# Nanobody replacements against dihydroneopterin triphosphate 2'-epimerase

The target is bacterial dihydroneopterin triphosphate 2'-epimerase.

Target sequence: MGTIKLKKIRARTIIGCMGIERVEKQDILINLEVKYDSTKASLSDNVEDSLNYKDLEGKVVEFVENSDFHILERLSRAILEFILQDSRIKWSSIEIEKPKALKFCDTVSYSITSDDI

Starting nanobody, numbered sequentially rather than by an antibody scheme: QVQLQESGGGLVQAGGSLRLSCAASGSVTADTLFGWYRQAPGKQRELLASIYNTKPIVYADSVKDRFTISRDNAKNTVYLQINSLKPEDTAVYYCNSILTTVDRGLQKYWGQGTQVTVSS

Predicted starting complex, target first:
């Protein structure tokens, strides 16, 4: 099992329960990890045997930017549901940050893994 | 459990259109994520579009301008409108659903597929 880590994916989405949050997109950061059986790719040096992380990043950003969930718990679960449709992904972890959402800390985040769902 | 039944495939000439339907029954909610996929012989199954509730979320780049996903929540039916068809679109088209529950975790369901054949 190999792990692909996509760190600090930048996206803008509708997220939150407040009135302004329902109409103005907010910047978020997404940390995503996926595990797949990378044995063949690691032996062949062939990109066709690998999980395409550029495609994964693009589809996750598209999913998130077209979404309008209210809470990070639901957004995170929805993203895991979406990516786990790919049967090559055996395990995944996601963390979503709302930078500058709180007055006294730099960021707030929520994390969940495929074990938790 | 969820059961998915695709329909609307068939033989069509290049440039033509079809509307595929995926009738869903069982433990389906508005929050169920649905997708349309296709698989040509000898190829991997390819995601074409995904929809959450009634909102299209993702389209594959290869079909973004020609295919439209939609959902009728009252009928629990997901549609894929496939326009400007090319011989390269020949495949079995599959509907899928994914949902999570507290007691069963992540559950994926697939339909049996509907054949689309595009002649030149």
């Amino acid at each position: 099992m190999g792990t692909i880590k996509l760190k600090k994916i930048r996206a803008r989405t509708i997220i939150g329960c407040m009135g302004i949050e329902r109409v103005e997109k907010q910047d978020i950061l997404i940390n995503l990890e996926v595990k797949y059986d990378s044995t063949k790719a690691s032996l062949s040096d062939n990109v066709e045997d690998s999980l395409n992380y550029k495609d994964l990043e693009g589809k996750v950003v598209e999913f998130v930017e077209n979404s309008d969930f209210h809470i990070l718990e639901r957004l995170s679960r929805a993203i895991l549901e979406f990516i786990l449709q790919d049967s090559r992904i055996k395990w995944s972890s996601i963390e979503i940050e709302k930078p500058k959402a709180l007055k006294f800390c730099d960021t707030v985040s929520y994390s969940i893994t495929s074990d938790d769902i | 459990q969820v059961q998915l039944q695709e329909s609307g495939g068939g033989l069509v000439q290049a440039g033509g259109s079809l509307r595929l339907s995926c009738a869903a029954s069982g433990s389906v909610t508005a929050d169920t994520l649905f997708g349309w996929y296709r698989q040509a012989p000898g190829k991997q199954r390819e995601l074409l579009a995904s929809i959450y509730n009634t909102k299209p979320i993702v389209y594959a780049d290869s079909v973004k301008d020609r295919f439209t996903i939609s959902r009728d929540n009252a009928k629990n039916t997901v549609y894929l409108q496939i326009n400007s068809l090319k011989p390269e679109d020949t495949a079995v088209y599959y509907c899928n659903s994914i949902l999570t529950t507290v007691d069963r975790g992540l559950q994926k369901y697939w339909g049996q597929g509907t054949q689309v054949t595009v002649s030149s």

Nothing here is measured in a laboratory: all structures and effects on binding are computed predictions.

## CDR3 and the target helix from Arg77 to Gln85

Binder Asn96, in CDR3, only grazes target Gln85. Does replacing Asn96 with Thr leave the target bound more firmly in the model than the starting design does?

Prediction: No, less firmly. Thr96 also grazes Gln85, while binder Tyr37 loses its hydrogen bond to that residue and binder Leu47 comes away from target Lys59. The cost may therefore be indirect, arising from a shift in the nearby framework. The starting design remains the current lead.

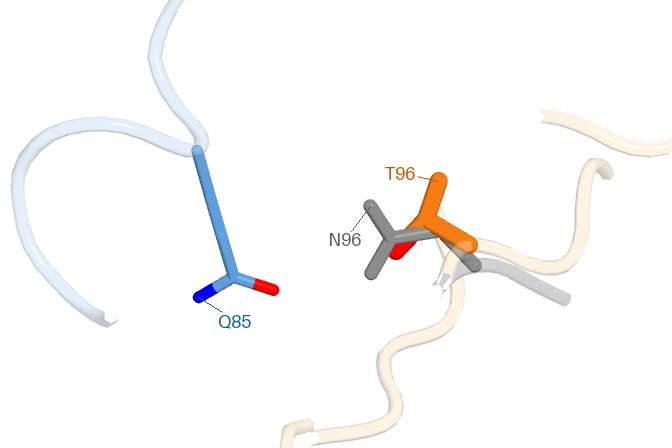
Binder Asn96 to Thr beside target Gln85, with the old side chain gray, the new one orange and the target blue. In every panel, a dashed line is a polar contact in that particular model; the text goes by what most predictions agree on, which may be fewer bonds.

Binder Thr100, in CDR3, hydrogen-bonds to target Arg77 and Glu81 and rests against both, as well as Ile117. Is Thr100 to Ser expected to be a gain-of-affinity replacement?

Prediction: Yes, computed affinity improves. Ser100 keeps both hydrogen bonds and adds one from its backbone to Glu81, although it no longer packs against Arg77 or Ile117. Serine retains the hydroxyl without threonine's methyl group, which probably lets the loop settle closer to Glu81. This variant becomes the current lead, and Ser100 is carried forward.

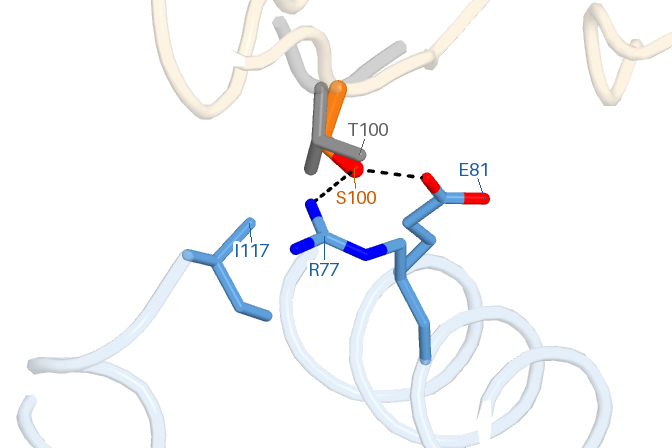
Binder Thr100 to Ser, with target Arg77, Glu81 and Ile117.

## Side chains across CDR2 and CDR3

Binder Ile57, in CDR2, lies against target Phe63 and Asn66, and its backbone hydrogen-bonds to Asn66. Which better describes the Ile57 to Lys variant: a stronger predicted binder than the current lead, or a weaker one?

Prediction: A weaker one. Lys57 merely brushes target Glu62 and Asn66, and the backbone bond is gone. Binder Leu47 also loses contact with target Lys59 and Phe82. A flexible, charged side chain seems a poor substitute for a branched hydrocarbon beside the Phe63 ring.

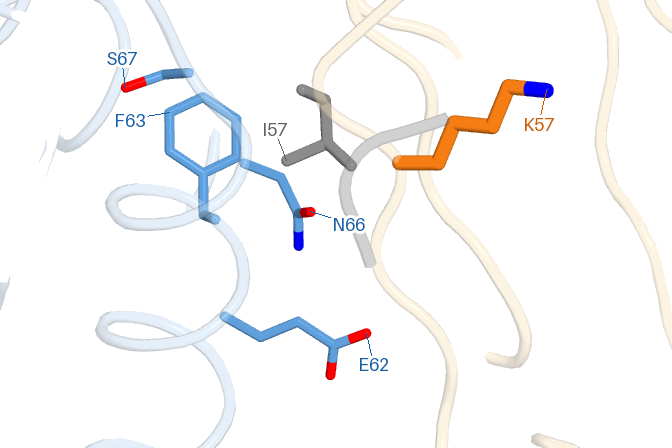
Binder Ile57 to Lys, with target Glu62, Phe63, Asn66 and Ser67.

Binder Ile98, in CDR3, sits against target Glu81 and Gln85. Would Ile98 to His give a firmer modelled hold on the target than the current lead has?

Prediction: No, a far looser one. The variant cannot be placed reliably on the target, so its contacts are unknown. Even polar residues such as glutamate and glutamine have carbon stems, and isoleucine plausibly fits these better than a flat, polar imidazole ring does.

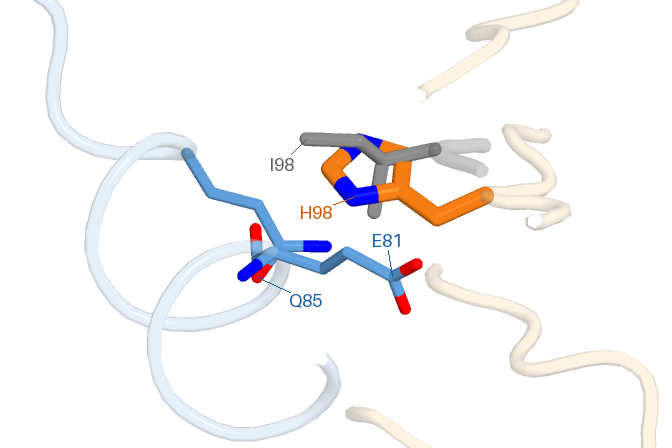
Binder Ile98 to His, with target Glu81 and Gln85.

Binder Ser100 hydrogen-bonds to target Arg77 and Glu81, reaching the latter through its backbone too. Does Ser100 to Tyr bring a gain in predicted affinity?

Prediction: No, it sharply reduces computed affinity. No trustworthy bound structure emerges. Tyrosine also has a hydroxyl, but carries it at the far end of a large ring, probably too far out to reproduce serine's close bonds.

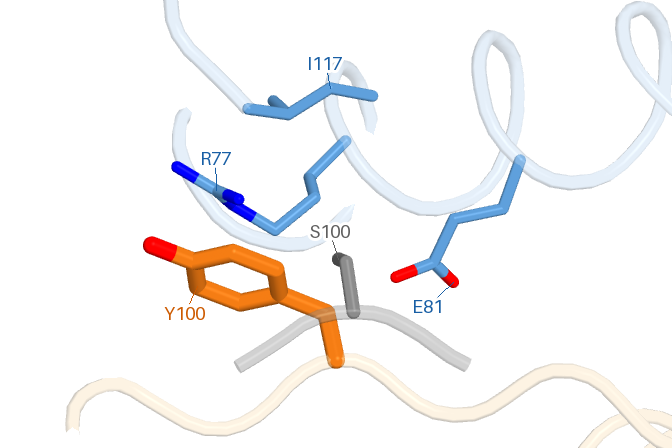
Binder Ser100 to Tyr, with target Arg77, Glu81 and Ile117.

In the current lead, binder Tyr52 of CDR2 leans on target Phe69. Is the Tyr52 to Trp variant expected to be a stronger binder than that lead, or a weaker one?

Prediction: A weaker one. Trp52 still meets Phe69, and binder Tyr37 gains contact with target Gln85, so the contacts do not explain the decline. The larger indole may simply fit this site less well.

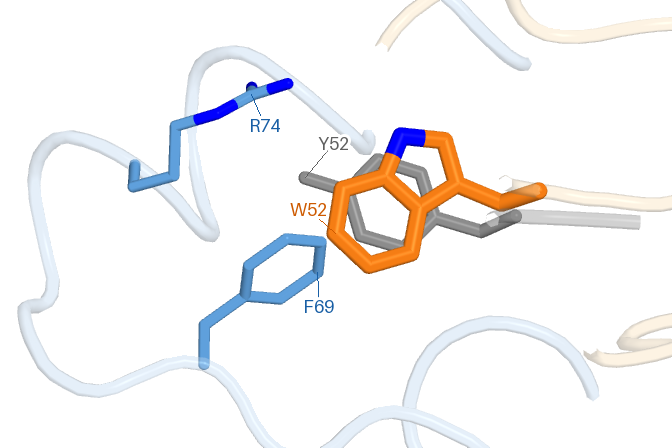
Binder Tyr52 to Trp, with target Phe69 and Arg74.

Binder Tyr59, in CDR2, hydrogen-bonds through its backbone to target Glu62. With Tyr59 to Asn, is the target predicted to be held more firmly than by the current lead?

Prediction: No, less firmly. The backbone bond survives, but binder Leu33 trades target Phe63 for Glu81 and Gln85, and binder Leu47 leaves target Lys59. One possibility is that the tyrosine ring supports the nanobody's own structure in a way asparagine cannot.

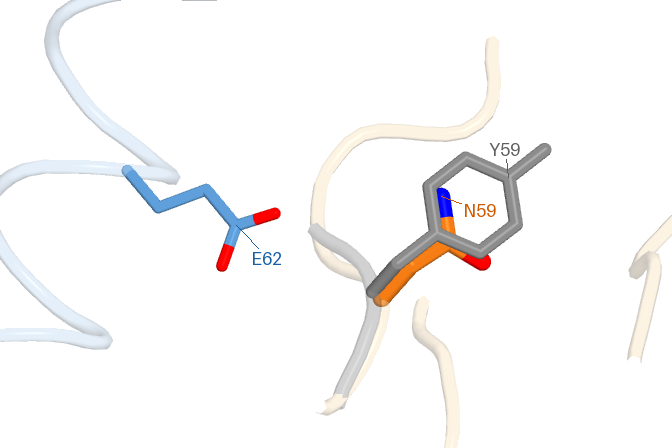
Binder Tyr59 to Asn, with target Glu62.

Binder Leu99, in CDR3, makes only glancing contact with target Glu81. Does Leu99 to Val raise the modelled affinity?

Prediction: No, it lowers it. Val99 is just as marginal a neighbour of Glu81, and binder Leu33 loses contact with target Phe63. Valine is shorter and branches closer to the backbone, so it may alter how the loop presents binder Ile98 and Ser100 on either side.

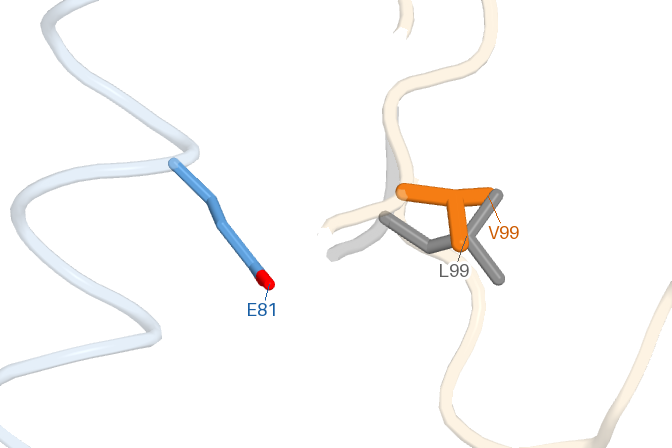
Binder Leu99 to Val, with target Glu81.

## CDR2 and the target surface around Phe63

Binder Val58, in CDR2, nestles among target Glu62, Phe63 and Phe82. Compared with the current lead, is the Val58 to Ala variant a stronger or a weaker binder in the model?

Prediction: A much weaker one. Ala58 reaches only Phe82, and binder Lys55 loses its hydrogen bond to the backbone of target Asn66. Binder Ser50 now meets Phe82, but this does not compensate. Alanine is likely too small to span the two aromatic rings, which come from separate target helices.

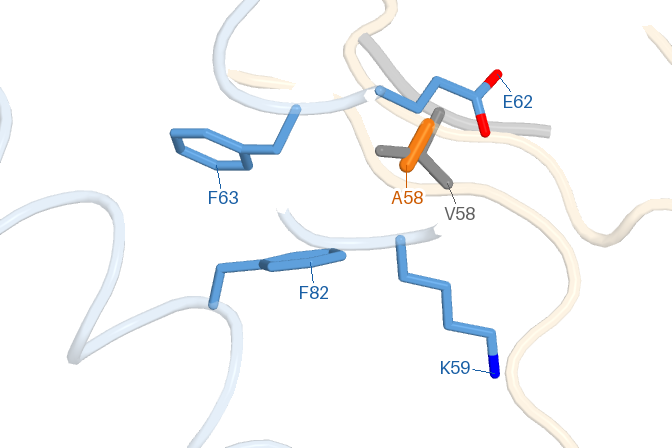
Binder Val58 to Ala, with target Lys59, Glu62, Phe63 and Phe82.

Binder Lys55, in CDR2, donates a hydrogen bond to the backbone of target Asn66. Should we expect Lys55 to Asn to leave the target more firmly bound than the current lead does?

Prediction: No, about as firmly. Asn55 only skims Asn66, and the bond disappears. Binder Leu33 and Leu47 exchange some contacts, both now reaching target Gln85. The lysine's bond may be worth little in competition with water, or the new contacts may offset its loss. The current lead keeps Lys55.

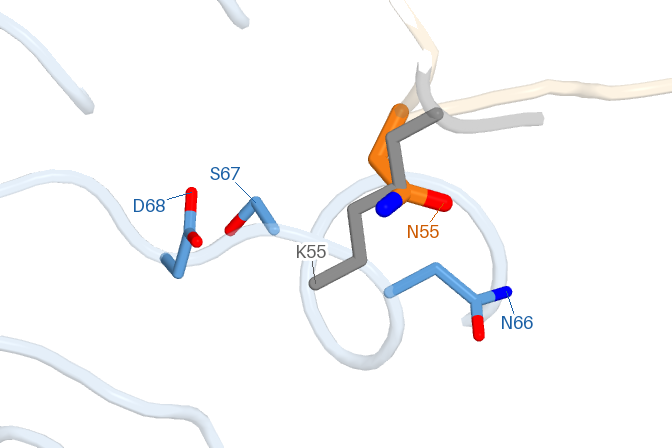
Binder Lys55 to Asn, with target Asn66, Ser67 and Asp68.

Binder Val58 is still in place against target Glu62, Phe63 and Phe82. Is Val58 to Asn a replacement that gains predicted affinity?

Prediction: No, computed affinity falls steeply. Asn58 touches target Lys59 and Phe82 but gives up Glu62 and Phe63. An amide is costly to bury without hydrogen-bond partners. Together with the alanine result, this suggests that the site needs both sufficient bulk and a nonpolar surface.

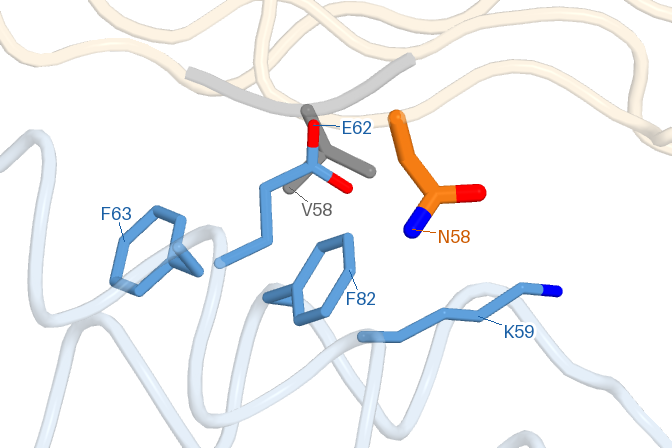
Binder Val58 to Asn, with target Lys59, Glu62, Phe63 and Phe82.

## CDR3 near target Arg77, Glu81 and Ile117

Binder Gly105, in CDR3, lies just within reach of target Ile117. Which describes the Gly105 to Asn variant in the model: stronger than the current lead, or weaker?

Prediction: Neither; it is expected to bind about equally well. Asn105 remains at the fringe of Ile117. Binder Tyr52, Ser100 and Arg104 gain contacts with target Arg74, Ile117 and Asp116 respectively, without a clear benefit. The position appears to have room for a side chain, but the replacement is not kept.

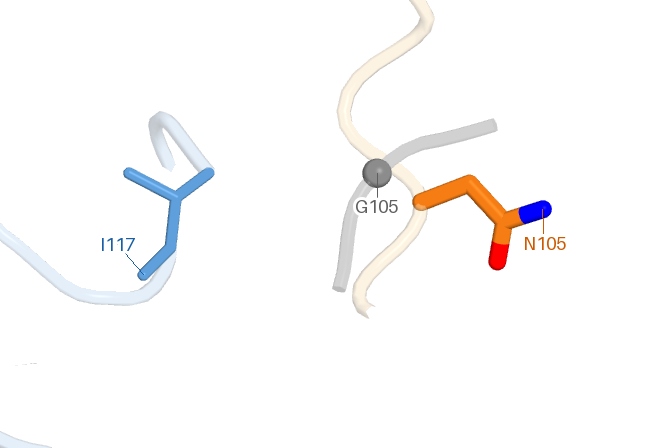
Binder Gly105 to Asn, with target Ile117.

Binder Ser100 sits snugly against target Glu81, hydrogen-bonding to it and to Arg77. Does Ser100 to Phe make the predicted grip firmer than the current lead's?

Prediction: No, far less firm. As with tyrosine, the complex has no dependable modelled arrangement. Phenylalanine's side chain cannot make serine's hydrogen bonds, and the two results together suggest that an aromatic ring is too bulky here.

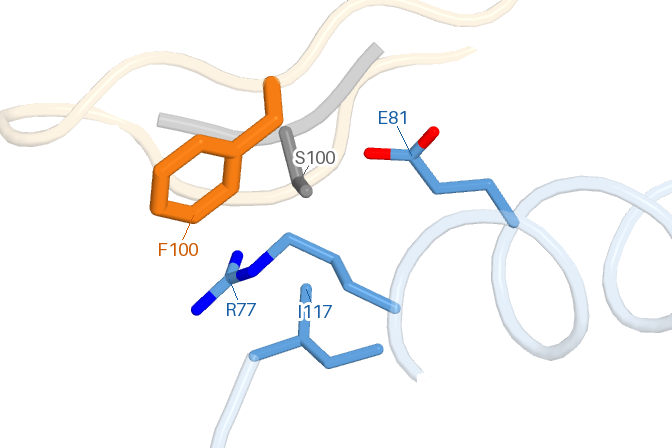
Binder Ser100 to Phe, laid onto the earlier design's pose, with target Arg77, Glu81 and Ile117.

The same binder serine bonds to target Arg77 and Glu81, with an additional backbone bond to Glu81. Does Ser100 to Asn improve computed affinity?

Prediction: No, it greatly reduces it. Asn100 still hydrogen-bonds to both charged residues, but loses the backbone bond and the packing against Glu81. Polarity alone is apparently insufficient: the longer side chain may hold the loop away from the helix, whereas serine, the smallest residue tried here, allows a close approach.

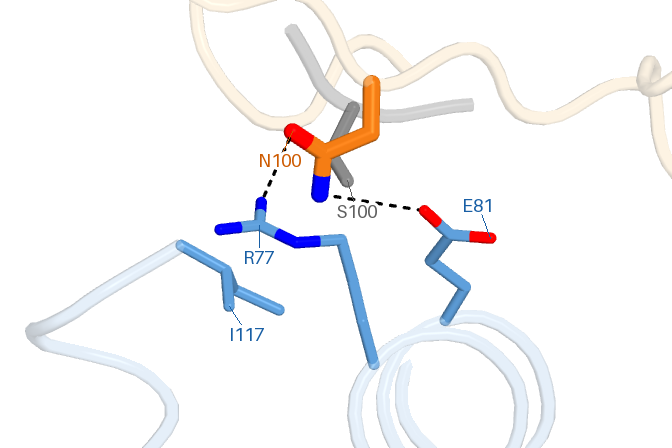
Binder Ser100 to Asn, with target Arg77, Glu81 and Ile117.

## CDR2 along the target from Lys59 to Phe69

Binder Pro56, in CDR2, has only faint contact with target Asn66. Is the Pro56 to Ile variant predicted to bind more strongly than the current lead, or more weakly?

Prediction: More strongly. Ile56 fits against target Phe63, Asn66, Ser67 and Phe69. Elsewhere, binder Leu33 leaves target Phe63 for Glu81 and Gln85, binder Tyr37 bonds to the Gln85 backbone, and binder Leu47 parts from target Lys59 and Phe82. The branched hydrocarbon probably covers an aromatic patch that proline cannot reach, and removing the proline ring may also free the backbone to adjust. This variant becomes the current lead, carrying both Ile56 and Ser100.

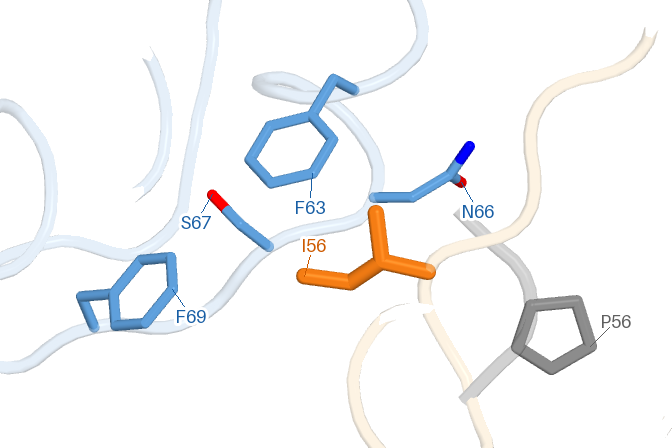
Binder Pro56 to Ile, with target Phe63, Asn66, Ser67 and Phe69.

In this lead, binder Tyr59 scarcely reaches target Lys59. Would Tyr59 to Gln leave the target bound more firmly in the model?

Prediction: No, far less firmly. The variant has no reliable placement on the target, and tyrosine's slight contact does not account for so large a loss. Since asparagine also fares poorly here, the ring may help maintain the shape of CDR2.

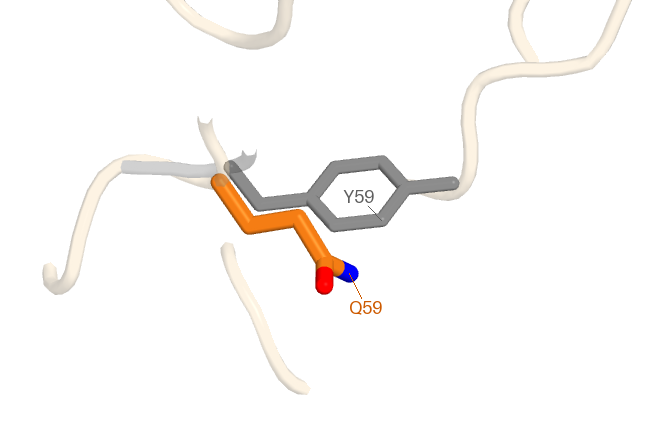
Binder Tyr59 to Gln, with no target residue close enough to be drawn.

## The interface as a whole

The best design overall combines Thr100 to Ser with Pro56 to Ile. It is predicted to bind far better than the starting nanobody, and its interface is modelled with confidence.

Final sequence: QVQLQESGGGLVQAGGSLRLSCAASGSVTADTLFGWYRQAPGKQRELLASIYNTKIIVYADSVKDRFTISRDNAKNTVYLQINSLKPEDTAVYYCNSILSTVDRGLQKYWGQGTQVTVSS

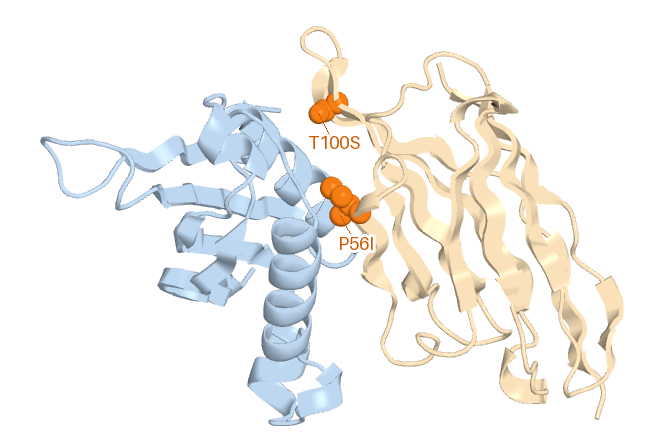
The whole final complex, with the target pale blue, the binder pale orange and the changed side chains, Ile56 and Ser100, as orange spheres.

The predictions favor a binder that covers the target's Phe63, Phe69 and Phe82 with well-fitted nonpolar side chains. In CDR2, branched Ile56 spans Phe63 and Phe69, while Val58 spans Phe63 and Phe82. Binder Tyr52 joins this patch and hydrogen-bonds to target Arg74. Alanine or asparagine at binder position 58 is strongly disfavored, and tryptophan at 52 and lysine at 57 also do worse.

Along the target helix bearing Arg77, Glu81 and Gln85, the predictions favor a small hydroxyl side chain at binder position 100 and an aliphatic one at 98. Binder Leu33 and Leu106 add packing on this helix, while Tyr37, Ser50 and Lys108 supply hydrogen bonds, although no variant tests these supporting residues. The replacements to avoid here are aromatic rings or asparagine at 100 and histidine at 98.

Binder positions 55 and 105 tolerate asparagine, but sparse contact does not always mean that a position is free to change. The predictions favor keeping binder Asn96, Leu99 and especially Tyr59, probably because they help hold the contacting residues in place.